# Interface mutations in a minibinder against a bacterial YkgJ family protein

The site on this bacterial YkgJ family cysteine cluster protein mixes aromatic and aliphatic side chains with charged and polar ones. A binder has to cover the nonpolar surface without burying polar groups that lack a partner.

Target sequence: MQKDILVFKDLENLFDLADRAVADVQKRYSKEVRCKKGCNDCCYAVFDISLIEALYIRHHFDSLGRKQRRAALNIAKKALKSWNNLATTQADLLSFARIRCPLLTDSGECACYKARPINCRTYGIPTVIDNKSHVCGLSGFEQGKTYPALNLEPLQRRLYELSVKLENKDKDLGKGRWPVAAALLGTIVYV

Starting 84-residue minibinder: NLNFSGDPKSPEGLIKLYKLMEKEDISKEMKKAQKKYAKQRRKQLEKEGYSEKEIEKILDREMRNNAEFYYARKWNALLKEAFQ

All structures, and the direction of every change in binding, are computed predictions that no measurement has confirmed. Each mutant is compared with the parent sequence, meaning the best design so far. Residues belong to the binder unless marked as the target's.

## E to P at position 68

This mutant ranks better and becomes the parent sequence. In helix 3, E68 hydrogen-bonds to target T127 and H134 and touches target L152, whereas proline only rests against target H134. Removing a partly buried charge may outweigh the lost bonds, although the binder also shifts, bringing L79 against target R157.

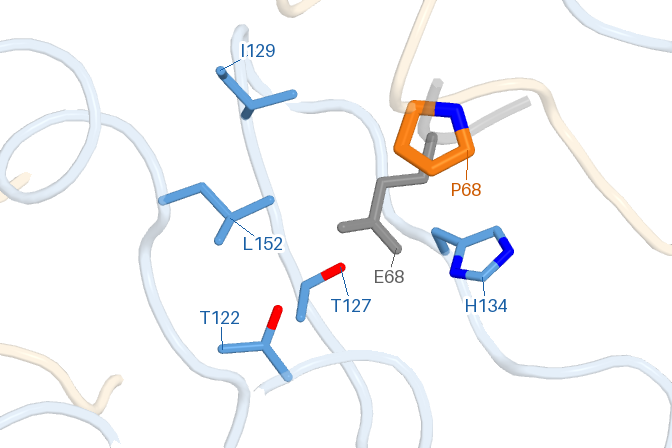
E to P at position 68, with the old side chain gray, the new one orange, and target residues including T127, H134 and L152 blue. Dashes in these pictures mark polar contacts in a single prediction; some don't hold up in repeat predictions, and the text doesn't count them.

## M to F at position 30

Phenylalanine is predicted to improve binding and is carried forward. Both side chains reach from helix 2 to target F96, but a rigid aromatic ring plausibly fits it better than flexible methionine. The pose moves, and R73 loses its salt bridge to target D48.

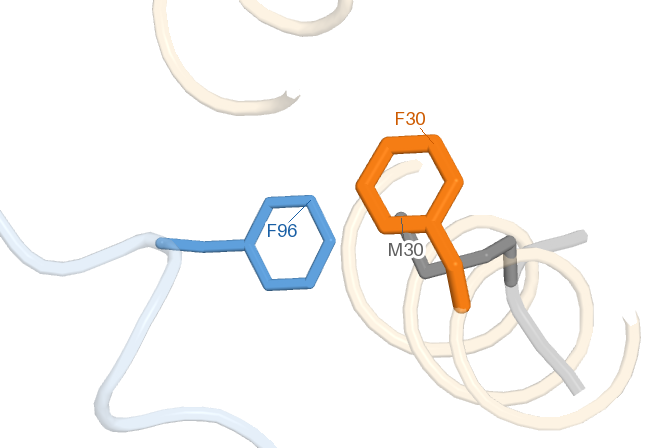
M to F at position 30, beside target F96.

## N to A at position 66 and A to Q at position 72

The double mutant is superior by the score, and both helix 3 mutations are kept. A72 hardly reaches the target, while Q72 hydrogen-bonds to target N119 and lies against target I129 and L152. A66 retains the contact with target F96 and adds target S95. Glutamine may fill a partly polar gap, but neither mutation can be credited alone.

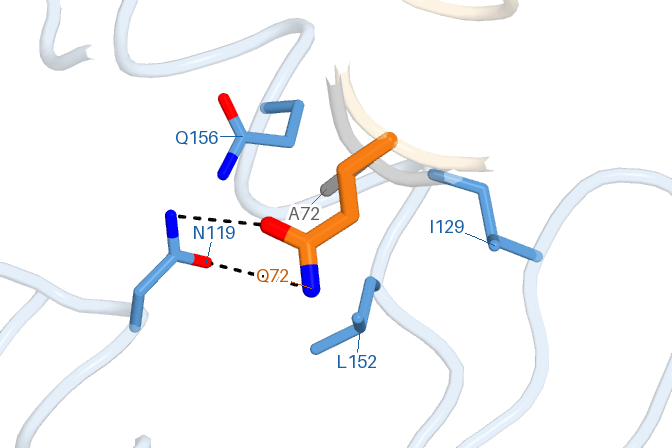
A to Q at position 72, among target N119, I129, L152 and Q156.

## F to Y at position 30 and W to F at position 75

This pair ranks about the same, so the parent sequence stands. Y30 still meets target F96. In helix 3, F75 lacks tryptophan's hydrogen bond to target E153 but preserves much of its packing. Y18 gains bonds to target E153 and R157, perhaps compensating.

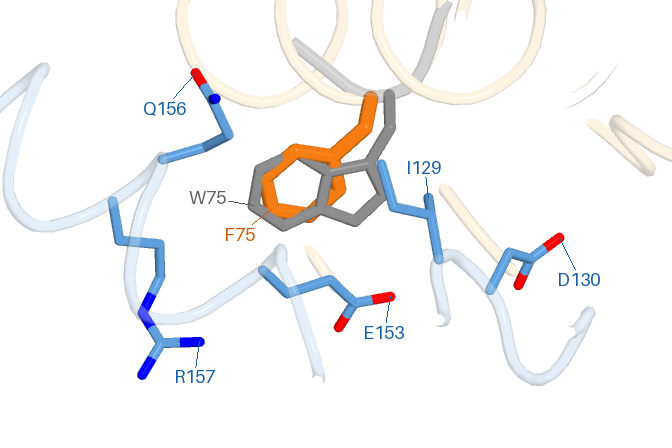
W to F at position 75, near target I129, E153, Q156 and R157.

## K to D at position 9 and A to L at position 67

Together these rank far worse. The loop residue K9 touches target E161 and lies near the like-charged target K165, while D9 has no lasting contact. In helix 3, A67 only grazes target H134, and leucine reaches target K132. Its bulk may cause the accompanying shift in pose, but the two effects are not separated.

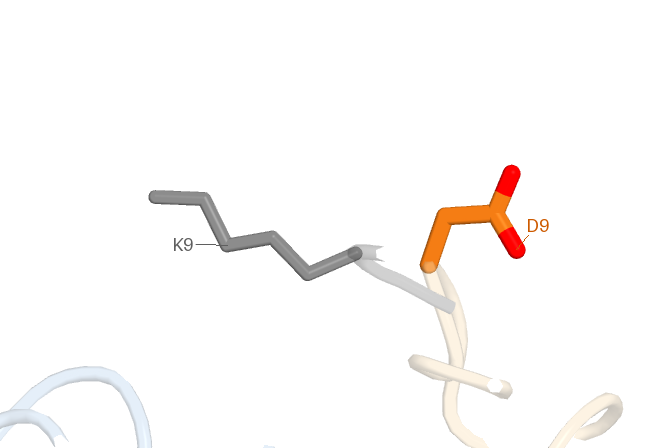
K to D at position 9, with the old binder laid onto the new pose and no target residue close enough to draw.

## Y to I at position 71

The ranking is essentially unchanged, and tyrosine stays. Isoleucine keeps this helix 3 position against target K132 and trades target H134 for I129, suggesting that an aromatic ring is dispensable here.

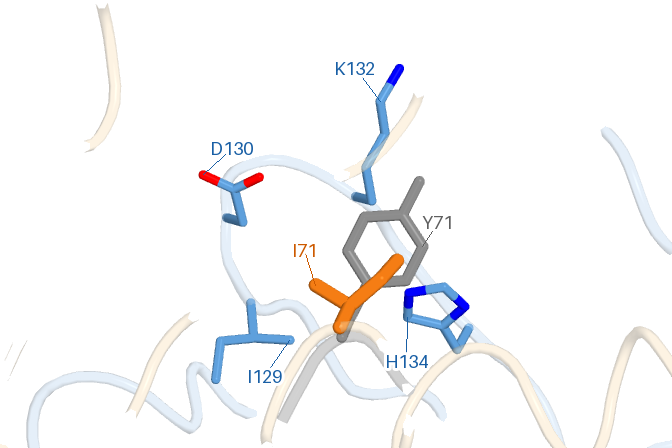
Y to I at position 71, near target I129, K132 and H134.

## I to Q at position 26 and R to K at position 73

This combination is predicted to impair binding. In helix 2, Q26 gives up isoleucine's contact with target D130. In helix 3, K73 forms a salt bridge with target D48 but loses arginine's packing and hydrogen bond with target S95, and the binder shifts. Either loss could be responsible.

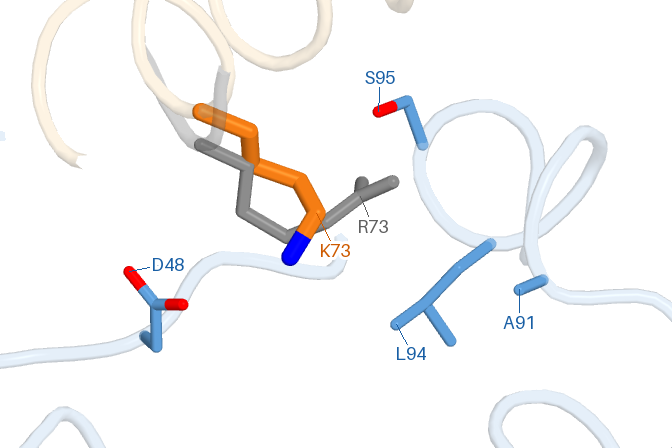
R to K at position 73, near target D48, L94 and S95.

## S to E at position 27

The mutant ranks level with the parent sequence and is not adopted. S27 in helix 2 scarcely meets target K132, whereas glutamate forms a salt bridge with it. The cost of taking water from both charges may cancel their attraction.

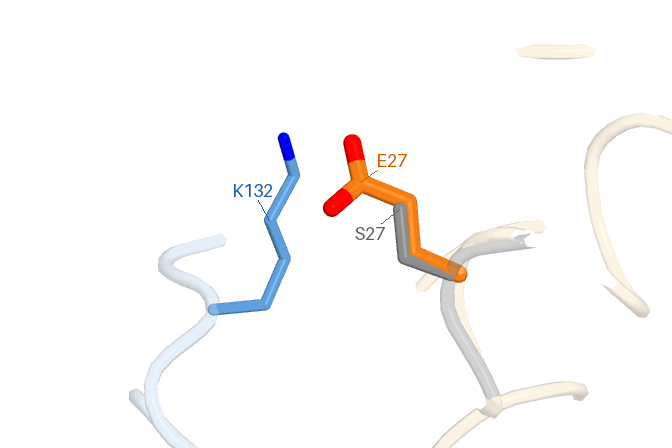
S to E at position 27, beside target K132.

## F to V at position 4

Predicted binding is about the same, and the parent sequence is retained. The loop residue F4 lies against target L17 and L155, while valine makes no persistent contact. This hydrophobic contact therefore seems to contribute little.

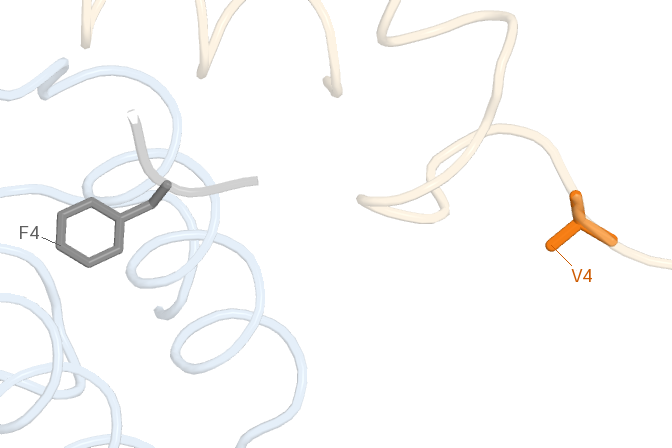
F to V at position 4, with the old binder overlaid on the new pose and no target residue near enough to show.

## E to D at position 62

This mutation is neutral by the score and is not kept. Either acidic side chain in helix 3 only brushes target F96. A33 and Q34 lose their contacts with that ring at no evident cost.

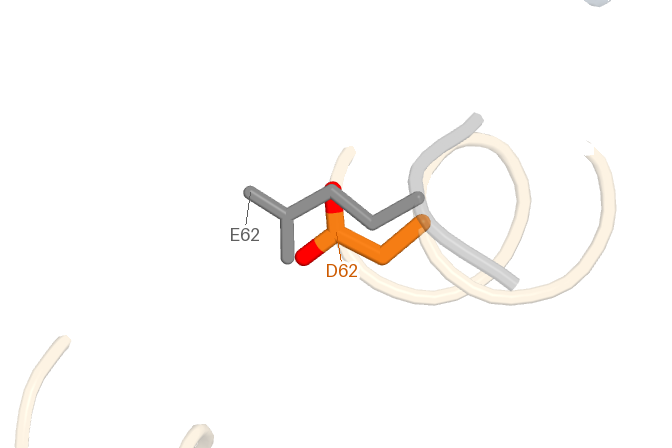
E to D at position 62, with no target residue close enough to draw.

## F to I at position 30

Isoleucine ranks worse. It loses phenylalanine's contact with target F96, and A66 and Y70 lose interactions with the neighboring target S95. Methionine, phenylalanine and tyrosine all reach the ring, so the shorter, branched side chain probably lacks the necessary reach.

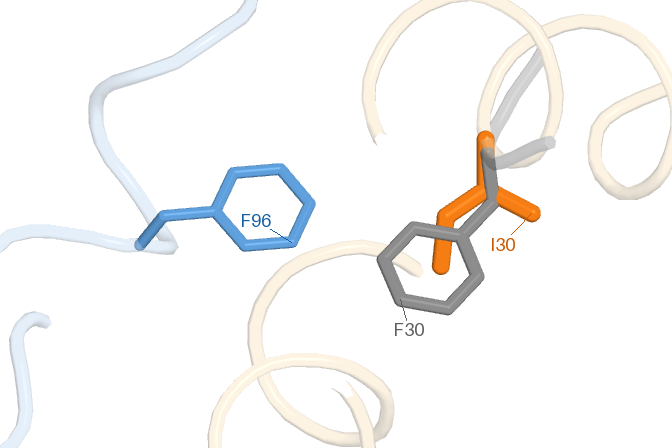
F to I at position 30, with target F96.

## A to Y at position 67 and F to Y at position 69

The mutant is inferior by the score. Y67 presses against target K132 and H134. Nearby in helix 3, Y69 keeps phenylalanine's contacts with target A45, F47 and Y123 and adds target N119. Crowding at 67 or burial of a hydroxyl at 69 could outweigh the added contact.

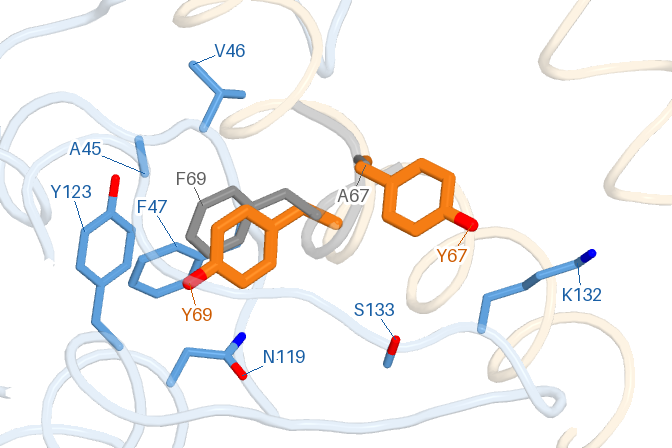
A to Y at position 67 and F to Y at position 69, near target A45, F47, N119, Y123 and K132.

## A to H at position 67

Histidine is predicted to impair binding greatly. It contacts target K132 and H134, where alanine makes only a glancing contact with the latter. The pose shifts, and I26 and K36 lose their packing against target D130 and D92, respectively. A larger residue here appears to displace the binder.

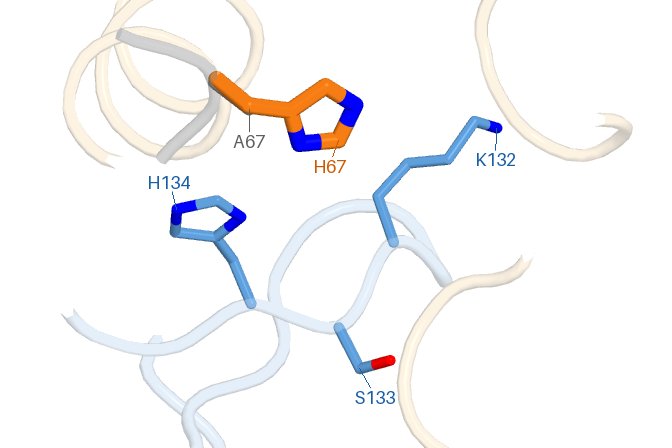
A to H at position 67, beside target K132, S133 and H134.

## Q to E at position 84

The ranking hardly moves, and glutamine remains. Both versions of this terminal residue sit at the edge of contact with target K175, and the new charge forms no salt bridge.

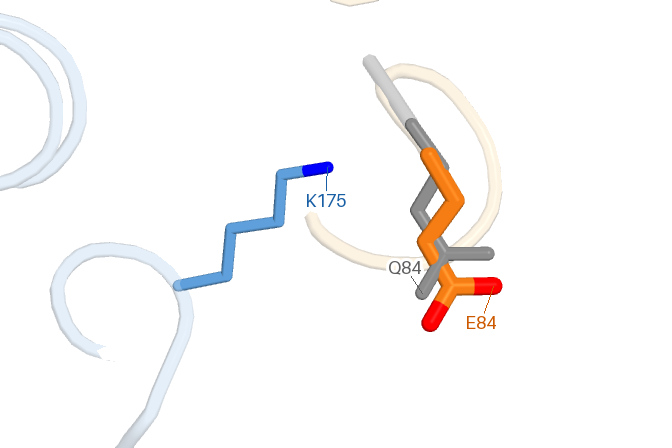
Q to E at position 84, near target K175.

## A to Y at position 67

On its own, this mutation ranks worse. Tyrosine leans on target H134, the binder moves, and I26 again loses target D130. The earlier tyrosine pair can thus be explained without a penalty at position 69. Bulk at 67 seems unfavorable, although size alone does not explain why histidine fares worse than tyrosine.

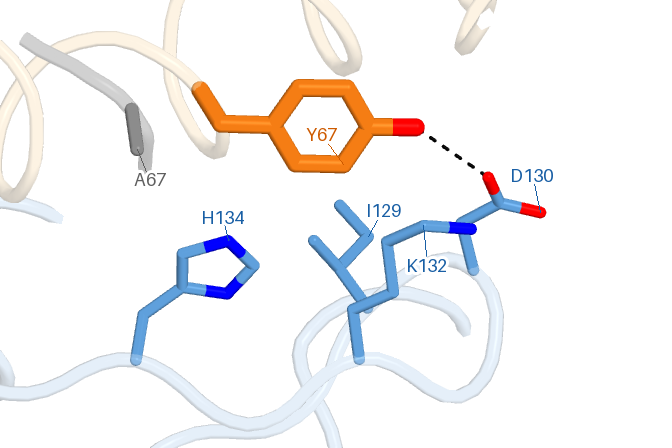
A to Y at position 67, near target I129, D130, K132 and H134.

## A to L at position 33 and K to D at position 80

This mutant is far inferior by the score. In helix 2, L33 adds target D92 and L93 to alanine's contact with target F96. In helix 3, K80 only touches target K175, whereas D80 forms a salt bridge with it and hydrogen-bonds to target Y160. These gains do not explain the result. Leucine may crowd its neighbors, since K36 loses packing against target D92 and Q40 its bond to target Q90, but neither mutation is tested alone.

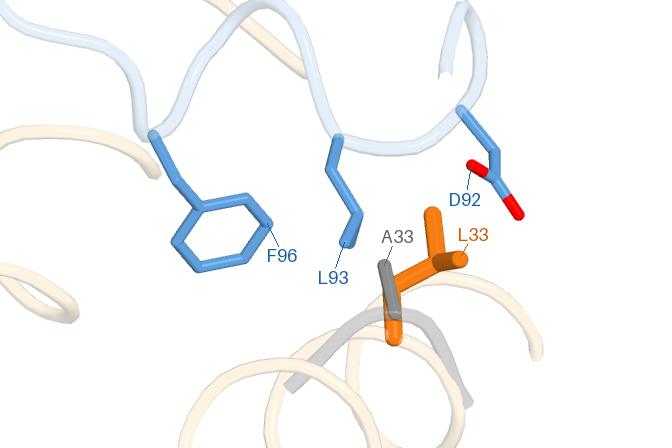
A to L at position 33, near target D92, L93 and F96.

## The final sequence and what the target favors

The best design ranks far better than the start. It combines M to F at position 30, N to A at position 66, E to P at position 68 and A to Q at position 72.

Final sequence: NLNFSGDPKSPEGLIKLYKLMEKEDISKEFKKAQKKYAKQRRKQLEKEGYSEKEIEKILDREMRNAAPFYYQRKWNALLKEAFQ

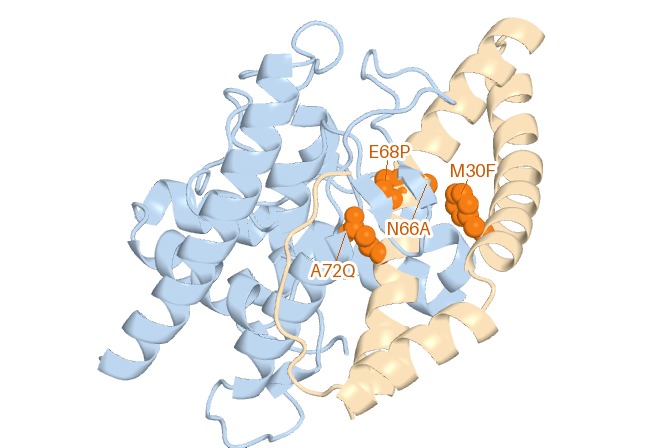
The final complex, with the target pale blue, the binder pale orange and side chains that differ from the start as orange spheres.

Helices 2 and 3 carry most of the modelled interface. The predictions favor an aromatic residue at 30 against target F96, proline over glutamate at 68 beside target H134, and a small residue at 67. They also favor, as a pair, alanine at 66 and a glutamine at 72 that bonds to target N119. F69 and W75 supply aromatic packing and R73 bonds to target S95, although their individual contributions are not isolated.

The predictions argue against enlarging position 67 or placing isoleucine at 30, and against combining Q26 with K73 or L33 with D80. Added negative charge at 27 or 84 brings no predicted benefit. Overall, they favor side chains that fit the available space over those that simply make more contacts.